The target was a RimJ/RimL family protein N-acetyltransferase from Arthrobacter, possibly a single domain of the full protein.

Target sequence: MPLIDPFLPPGSLNRGRQPVLTVGGLTLRPWAEDDAGVVVSAYTDPDIALFNRRSITTEAEALEWIRGWPRRWQRENGASWAVCDGEGIVVGRVALSLLNLFEGDGEVGYWVLPAARGQGVAPLAVAALKRWAFDVIGLKRLQLTHSTRNSASCRVAEKTGFALEGTKRSAMRHDDGWHDMHLHAAINE

The starting binder was a nanobody (VHH): QVQLQESGGGLVQAGGSLRLSCAASGSSRLPYQDGWYRQAPGKQRELLASIARTGSATYADSVKDRFTISRDNAKNTVYLQINSLKPEDTAVYYCNSLVSISFDDLDDYWGQGTQVTVSS

Backbone model:
């Protein structure tokens, strides 16, 4: 017999639908198949492709990526939101790229399209995801891990209360070589 | 690359049983979660059962009393025991492996499918 029960039981996510979240004039919604064009645009951006280690160059690949997220929700191991501005235009993404109900933790991922950078999109989106994950789902911990070469991610972590826990040397290989990775985390107190 | 091959499908009478197998091959595969899906003509692919690397299994409500997922790590094979079959269980059955490609990203791998046909 396992010594401990799951921190969050199966069904903590998939008994409901993925919600729409709002924050500071932004709307975080589930991806739709009509978003395939903007997904291609995002992953052909050199920085998004480099730091996320993923290439999406066709509409068919983007549709496959989009269709994967409902499966992740159903399996309760991840979720991803399109981040939309006040006009409904996709300007970024925020996600639980990994989710573990047994441990009560998750890994936060995000990106912002080039034209929308420097406007506070990422901190707002990450904060909204953190509030939902802690207050609605009841996760205990969120992690935000980023390349040390990505200084913008470090600032986002600071603004959203993800304390630095350490630096993992040569932890991930990217297209341009090995990257050191910062590990940040927020705890649900 | 992970490759998945289903077997064990076929024609069976209502009330019968089949055991589906999904053999995985490829280097250094460390599945986050394995699963079985089915797809009837004109319908969406439906999740039936999943099994985590720890052996914890979950089931769709429609099949939880009749289907059992299991994993044999020595054979790198996932099984789906499907009992008390009904004509509405007729579909192509697919195995899926959700594999970690990094600490923060996962990818799906699919088999080609095996046909299950349940006659009345």
């Amino acid at each position: 017999m396992p010594l401990i029960d799951p921190f969050l039981p199966p069904g903590s996510l998939n008994r409901g639908r993925q919600p729409v979240l709002t924050v500071g004039g932004l709307t975080l919604r589930p991806w739709a198949e009509d978003d395939a064009g903007v997904v291609v645009s995002a992953y052909t951006d050199p920085d998004i492709a480099l730091f996320n280690r993923r290439s999406i160059t066709t509409e068919a690949e983007a549709l496959e990526w989009i269709r994967g997220w409902p499966r992740r929700w159903q399996r309760e191991n991840g979720a991803s939101w399109a981040v939309c501005d006040g006009e409904g235009i996709v300007v970024g993404r925020v996600a639980l790229s990994l989710l573990n109900l047994f441990e009560g933790d998750g890994e936060v991922g995000y990106w912002v399209l080039p034209a929308a950078r420097g406007q506070g999109v990422a901190p707002l989106a990450v904060a909204a995801l953190k509030r939902w994950a802690f207050d609605v789902i009841g996760l205990k911990r969120l992690q935000l891990t980023h390349s040390t070469r990505n200084s913008a991610s470090c600032r986002v972590a600071e603004k959203t209360g993800f304390a630095l826990e350490g630096t993992k040397r040569s932890a991930m290989r990217h297209d341009d070589g090995w990257h050191d990775m910062h590990l940040h985390a927020a705890i649900n107190e | 690359q992970v490759q998945l091959q289903e077997s064990g499908g076929g024609l069976v009478q209502a009330g019968g049983s089949l055991r589906l197998s999904c053999a995985a091959s490829g280097s250094s595969r460390l599945p986050y979660q394995d699963g079985w899906y089915r797809q009837a003509p004109g319908k969406q692919r439906e999740l039936l059962a999943s099994i985590a690397r720890t052996g914890s299994a979950t089931y769709a409500d429609s099949v939880k009393d009749r289907f059992t997922i299991s994993r044999d790590n020595a054979k790198n094979t996932v099984y789906l025991q499907i009992n008390s079959l009904k004509p509405e269980d007729t579909a192509v059955y697919y195995c899926n492996s959700l594999v970690s490609i990094s600490f923060d990203d996962l990818d799906d791998y699919w088999g080609q499918g095996t046909q299950v046909t349940v006659s009345s």

Numbering runs sequentially along each chain rather than by an antibody scheme. The site on the target spanned helical residues such as Arg71, Arg72 and Arg75, strand residues from Arg93 to Met181, and loop residues including Arg53 and Arg54. The nanobody met it mainly through CDR3. All structures and binding effects here were computed by a predictive model, not measured.

## Round 1: D108L

Asp108 in CDR3 formed salt bridges with target Arg71 and Arg75. With leucine there, predicted binding was weaker, and the starting design remained the running best. The variant had no reliable pose, probably because a hydrocarbon side chain cannot pair with arginine's charge.

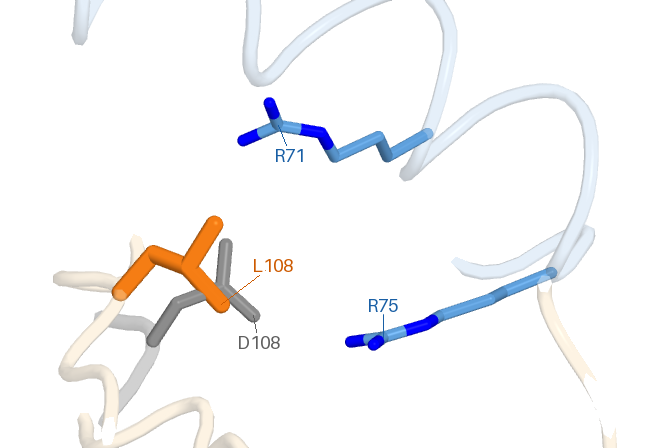
D108L near target Arg71 and Arg75, with the old side chain gray, the new one orange and target residues blue. Each close-up shows one of several predicted models, with close polar atoms joined by dashes; the text goes by what most predictions agree on, which may be fewer bonds.

## Round 2: F103M and D107R

In CDR3, Phe103 rested against target Thr145, Met172 and Met181, while Asp107 paired with target Arg54. Computed binding went down, and no dependable pose emerged. Turning an acid into an arginine beside another arginine plausibly caused repulsion, though the loss of the ring may also have mattered.

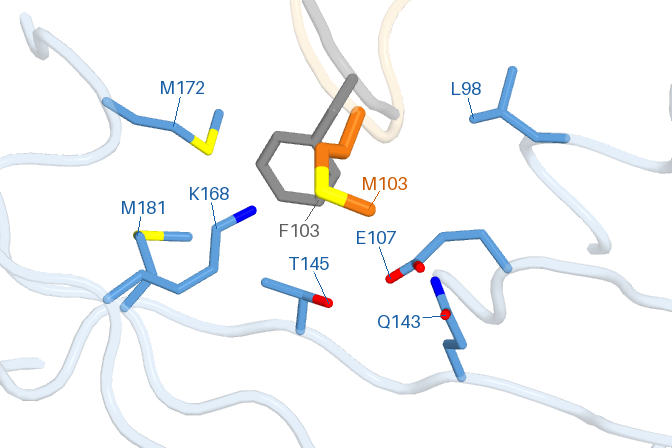
F103M among target Thr145, Met172 and Met181.

## Round 3: T54D

Thr54 in CDR2 had no persistent contact with the target. The modelled interface improved with aspartate, making this the running best.

Asp54 made no lasting contact either. Elsewhere, binder Tyr32 gained packing against target Leu98 and the Leu106 backbone bonded to target Arg54, while binder Ser102 and Asp104 lost hydrogen bonds. Extra negative charge may suit an arginine-rich site, but no direct contact explained the gain.

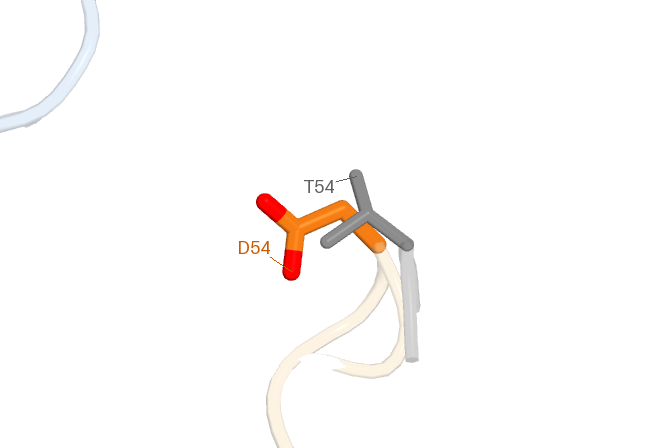
T54D, with no target residue near enough to draw.

## Round 4: F103T, D105E and D108L

All three edits fell in CDR3. Phe103 lay against target Glu107, Thr145 and Met172, Asp105 paired with target Arg54, and Asp108 with target Arg71 and Arg75. The calculation strongly disfavored the combination and could not place it with confidence. D108L had already been unfavorable alone, and the other edits' contributions could not be separated.

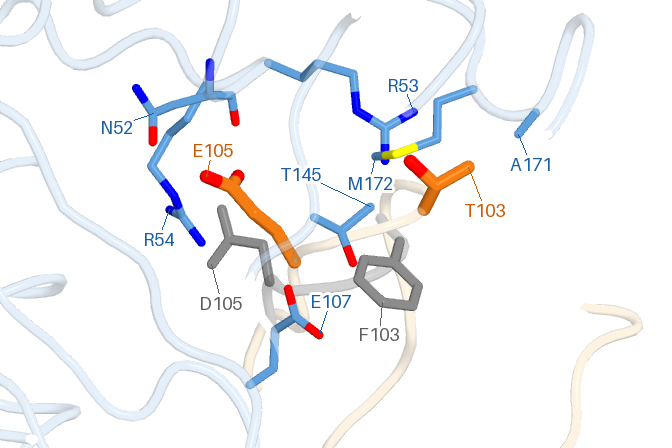
F103T and D105E laid onto the earlier pose, near target Arg54, Glu107, Thr145 and Met172.

## Round 5: Q33Y

Gln33 in CDR1 hydrogen-bonded to target Arg75 and Asn77 and leaned on that arginine. Tyrosine gave weaker predicted binding and an uncertain pose. A bulky, rigid ring may have been unable to reproduce the amide's bonds in this polar spot.

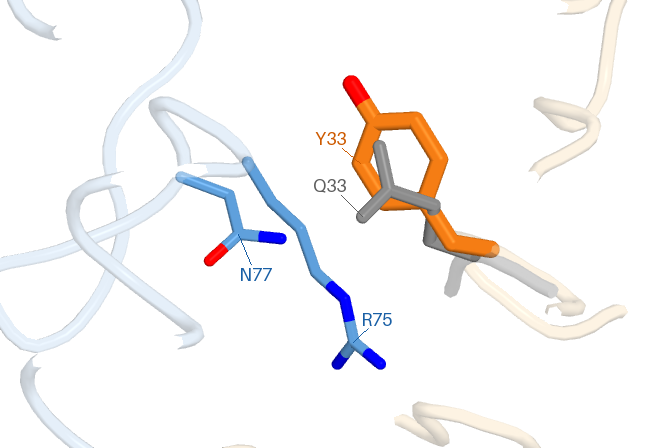
Q33Y beside target Arg75 and Asn77.

## Round 6: S56N and F103P

Ser56 in CDR2 had no regular partner, while Phe103 in CDR3 sat against target Glu107, Thr145 and Met172. Computed binding went up, and both edits entered the running best.

Pro103 kept the same partners, and Asn56 made no consistent contact. Binder Leu98, Ile101 and Ser102 gained packing against target Asn77, Arg53 and Asn52, respectively, while Gln33 lost its packing on target Arg75. Proline may have braced the loop while still covering the patch, but neither edit was tested alone.

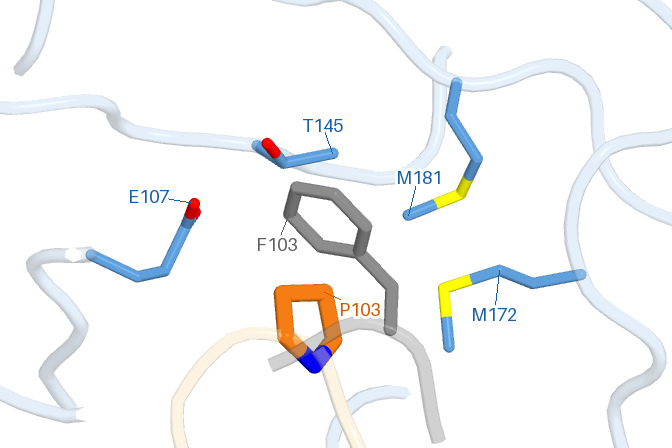
F103P, with the old binder laid onto the new pose, near target Glu107, Thr145, Met172 and Met181.

## Round 7: L106E and D108P

Leu106 in CDR3 lay against target Arg72 and bonded through its backbone to target Arg54 and Arg72. Asp108 now paired with target Arg71 and Arg72. The modelled interface deteriorated sharply, leaving no trustworthy pose. Proline removed an acid and may have distorted the backbone, and a new acid two residues away evidently did not compensate.

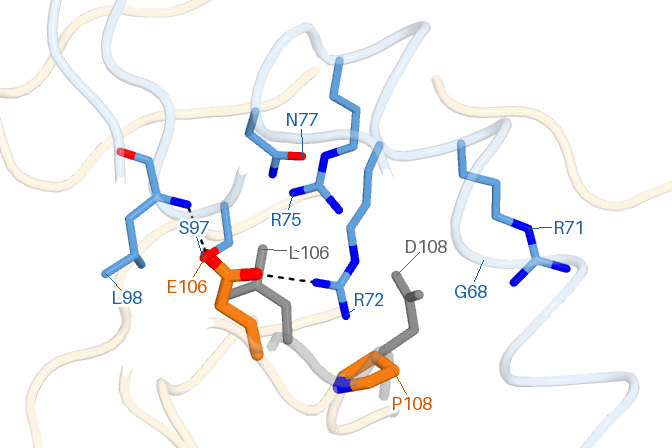
L106E and D108P near target Arg71, Arg72, Arg75 and Leu98.

## Round 8: G35W, N96Y and D104Y

Gly35 in CDR1 only grazed target Arg75, to which Asn96 in CDR3 hydrogen-bonded. Asp104, also in CDR3, made a salt bridge and a backbone bond with target Arg93 and touched target Gly109. Predicted binding was much weaker, with no settled pose. Three large aromatics replacing small residues probably crowded the interface, although none could be singled out.

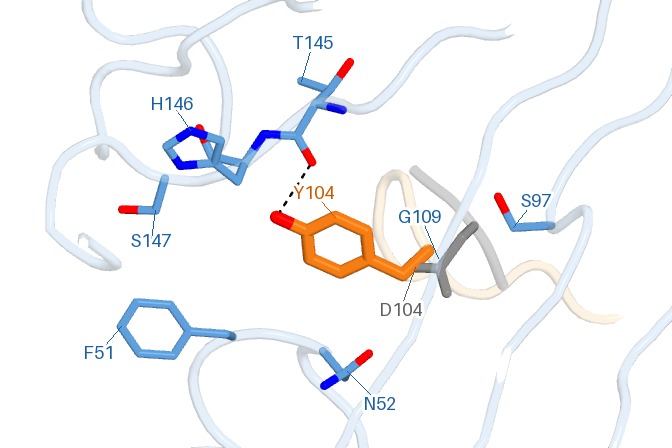
D104Y near target Asn52, Ser97, Gly109 and Thr145.

## Round 9: D105P and L106Y

In CDR3, Asp105 paired with target Arg54 and hydrogen-bonded to target Trp65. Leu106 made its backbone bonds to target Arg54 and Arg72 and rested on the latter. Computed binding fell steeply, and the complex could not be modelled reliably. Losing the acid, constraining the backbone or adding bulk could each have disturbed this stretch.

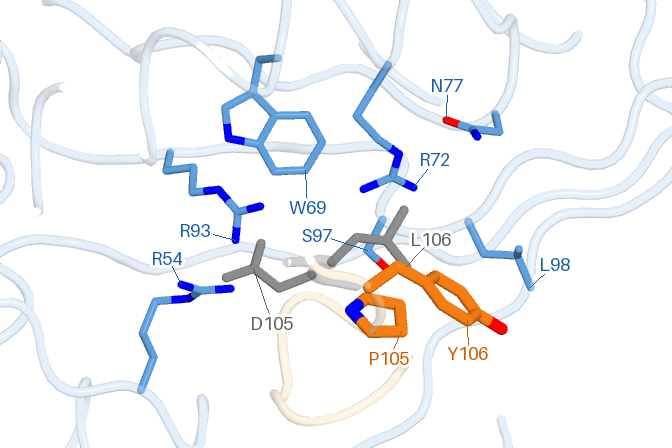
D105P and L106Y near target Arg54, Trp69, Arg72 and Arg93.

## Round 10: S102G

Ser102 in CDR3 nestled against target Asn52. The calculation disfavored glycine, which only brushed target Arg53. Binder Leu98, Ile101 and Pro103 also lost packing, despite gains at Gln33 and Asp104. Glycine's flexibility may have loosened the loop beyond the edited position.

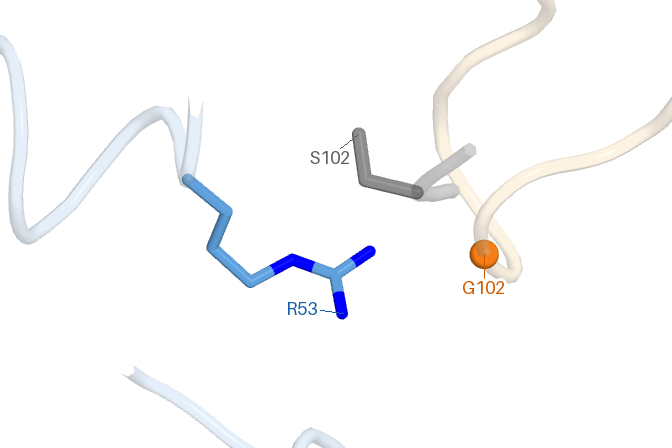
S102G beside target Arg53, with the old binder laid onto the new pose.

## Round 11: L98V and D108S

In CDR3, Leu98 touched target Asn77, and Asp108 paired with target Arg71 and Arg72. Shortening the first and neutralizing the second made predicted binding far weaker, without a credible pose. The result fit a need for negative charge at 108, though valine's shorter reach may have contributed.

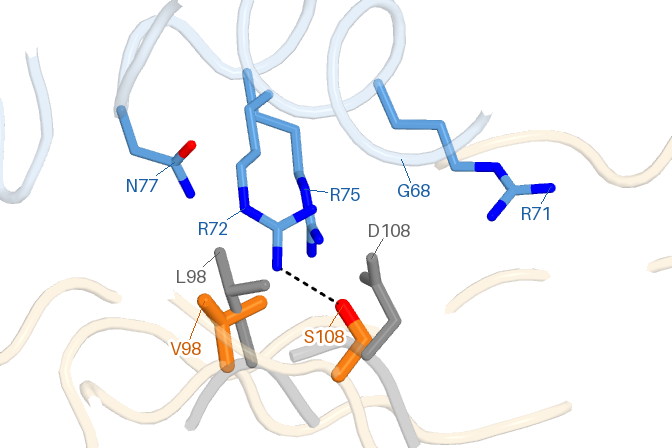
L98V and D108S near target Arg71, Arg72, Arg75 and Asn77.

## Round 12: I101M and D104N

Ile101 in CDR3 lay across target Arg53 and Arg54, with a backbone bond to the former. Asp104 engaged target Arg93 and Gly109. The modelled interface deteriorated.

Met101 made only glancing contact with target Arg53. Asn104 left target Arg93, bonding through its backbone to target Ser97 and touching Glu107. Binder Asp105 gained a salt bridge with target Arg72, but lost isoleucine packing or the lost Arg93 pairing may have outweighed it.

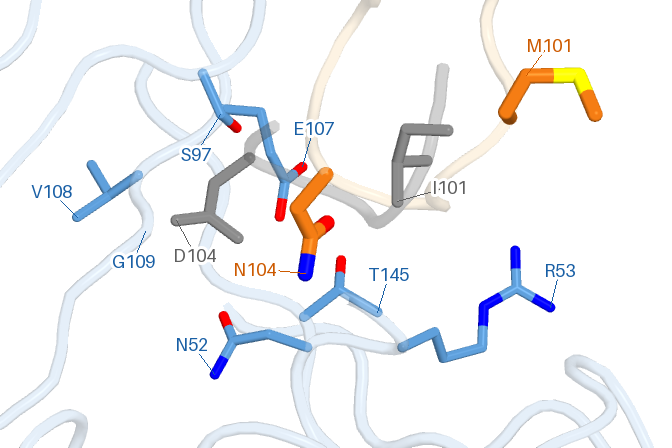
I101M and D104N near target Asn52, Arg53, Ser97 and Glu107.

## Round 13: Q33D, D105E and D108E

Gln33 in CDR1 hydrogen-bonded to target Arg75. In CDR3, Asp105 engaged target Arg54 and Trp65, and Asp108 engaged target Arg71 and Arg72. Predicted binding was stronger, and all three edits were carried forward.

Asp33 formed a salt bridge and a backbone bond with target Arg75, plus a hydrogen bond to target Asn77. Glu105 kept the pairing with target Arg54, and Glu108 the one with target Arg71. Binder Tyr37 also bonded to target Arg75, while some CDR3 packing was lost. Adding an acid while preserving the others plausibly helped, but no edit was isolated.

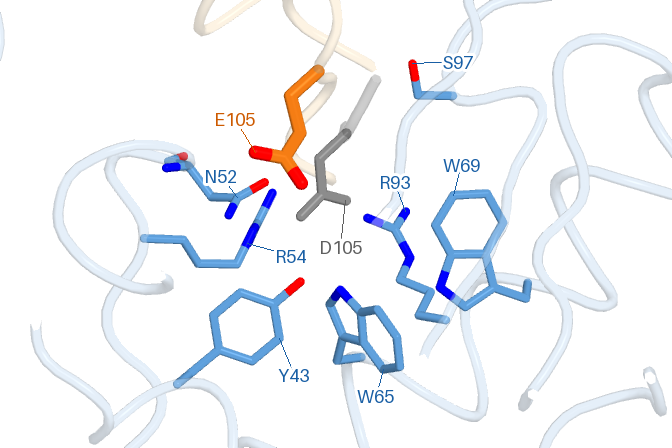
D105E among target Tyr43, Arg54, Trp65 and Arg93.

## Round 14: D104A

Asp104 in CDR3 now bonded through its backbone to target Ser97 and pressed against target Glu107, an acid against an acid. The calculation favored alanine, which joined the running best.

Ala104 made a backbone bond to target Arg93, and binder Ile101 and Ser102 gained contacts with target Arg54 and Asn52. Relief of repulsion was a likely reason. Asparagine and tyrosine had also removed the charge, but they were larger, came with other edits and replaced an aspartate then paired with target Arg93.

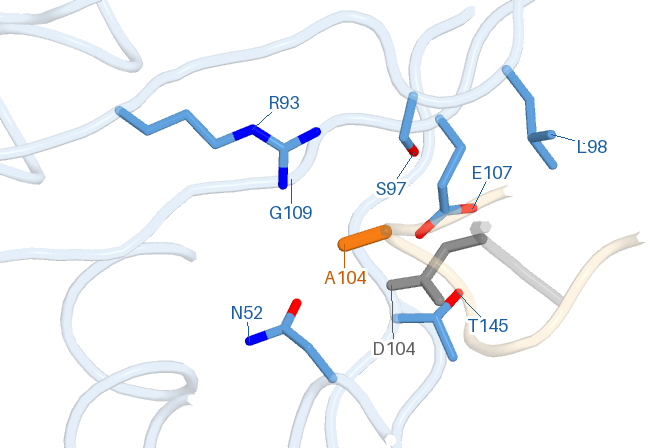
D104A near target Arg93, Ser97, Glu107 and Gly109.

## Round 15: L106G

Leu106 in CDR3 rested on target Arg72 and Leu98, with a backbone bond to target Arg54. Computed binding was essentially unchanged, so the running best kept leucine. Gly106 retained the backbone bond, and binder Tyr32 and Asp33 gained contacts. Either the side chain contributed little or those gains offset its loss.

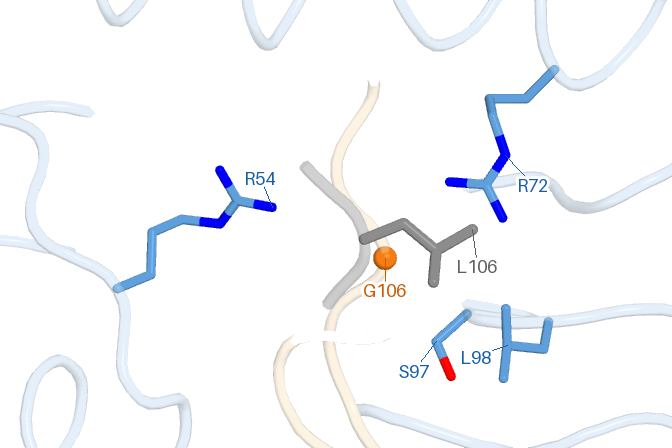
L106G near target Arg54, Arg72, Ser97 and Leu98.

## Round 16: S102G

Ser102 in CDR3 by now hydrogen-bonded to the backbone of target Asn52 and sat against target Asn52 and Arg53. Predicted binding was weaker with glycine, as before. Gly102 made only faint contacts, and binder Pro103 lost its hold on target Ser97 and Met181. Despite new contacts elsewhere, this suggested that serine helped seat the loop.

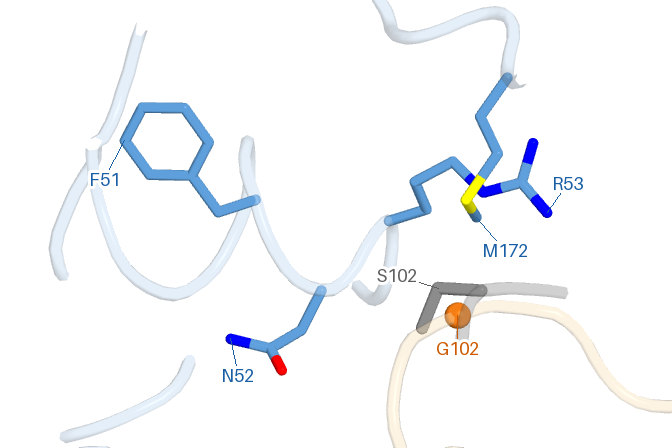
S102G near target Phe51, Asn52, Arg53 and Met172.

## Round 17: Y32L, S102N and E108V

Tyr32 in CDR1 lay on target Leu98 and bonded to the backbone of target Leu99. In CDR3, Ser102 held target Asn52 and Arg53, and Glu108 paired with target Arg71. The modelled interface deteriorated severely, and no firm pose was found. Each edit altered a polar anchor, so the cost may have been shared.

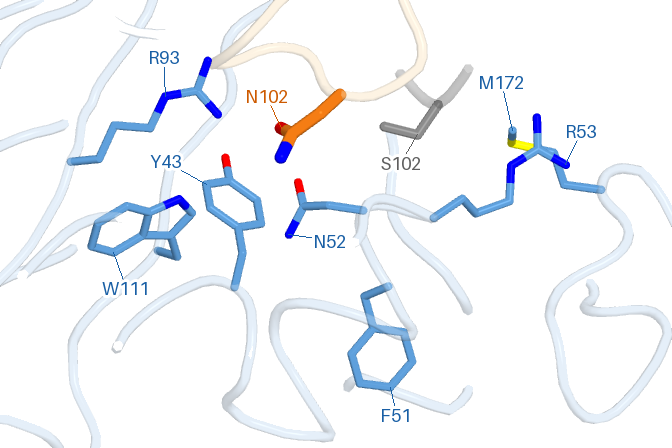
S102N laid onto the earlier pose, near target Phe51, Asn52 and Arg53.

## Round 18: D34T and R53Y

Asp34 in CDR1 only skimmed target Arg75, and the binder's Arg53 in CDR2 had no stable partner. Computed binding went up, and both edits were kept.

Thr34 remained marginal, while Tyr53 hydrogen-bonded to target Asn100. Binder Asn96 gained a backbone bond to target Arg75 as binder Leu98 lost its packing there. The new bonds and the removal of an unpaired positive charge may have helped, though the edits were not tested separately.

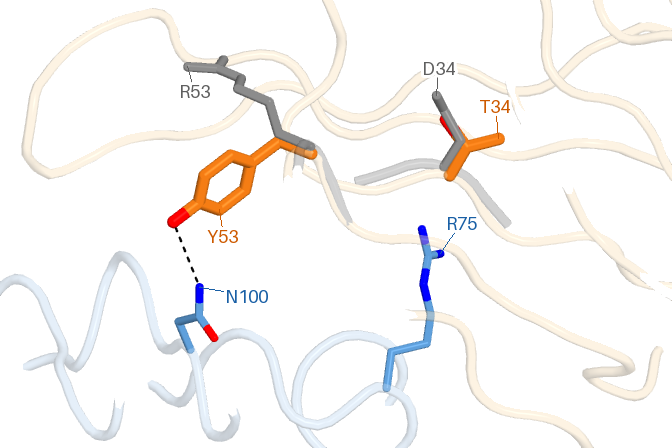
D34T and R53Y with target Arg75 and Asn100.

## What the predictions favor

The best design overall carried Q33D, D34T, R53Y, T54D, S56N, F103P, D104A, D105E and D108E. Its predicted binding was far stronger than the start's, with a confidently modelled interface.

Final sequence: QVQLQESGGGLVQAGGSLRLSCAASGSSRLPYDTGWYRQAPGKQRELLASIAYDGNATYADSVKDRFTISRDNAKNTVYLQINSLKPEDTAVYYCNSLVSISPAELDEYWGQGTQVTVSS

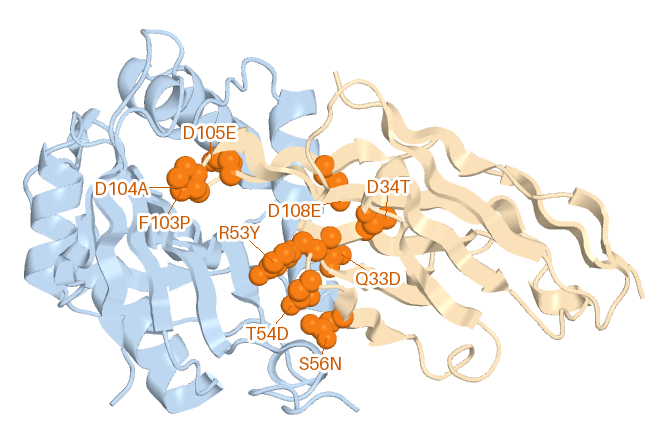
The final complex, with the target pale blue, the binder pale orange and side chains that differ from the start as orange spheres.

The predictions favored acids facing the target's arginines: binder position 33 against Arg75, 105 against Arg54 and Arg93, 107 against Arg54, and 108 against Arg71. Every variant lacking an acid at 105, 107 or 108 fared worse, although only 108 was tested alone. Position 104, near target Glu107, did best as a small, neutral alanine.

The rest of the modelled interface relied on shape and hydrogen bonds. Binder Ser102 held target Asn52, and Pro103 covered target Thr145, Met172 and Met181. Binder Tyr32 met target Leu98 and Leu99, while Tyr53 and Asp54 reached target Asn100. At binder position 106, the backbone bond appeared to matter more than the side chain.

The calculations argued against glycine at binder position 102, tyrosine at 33 and loss of the acid at 108. On weaker evidence from combined edits, they also discouraged a positive charge at 107, proline at 105, and large aromatics at 35, 96 and 104.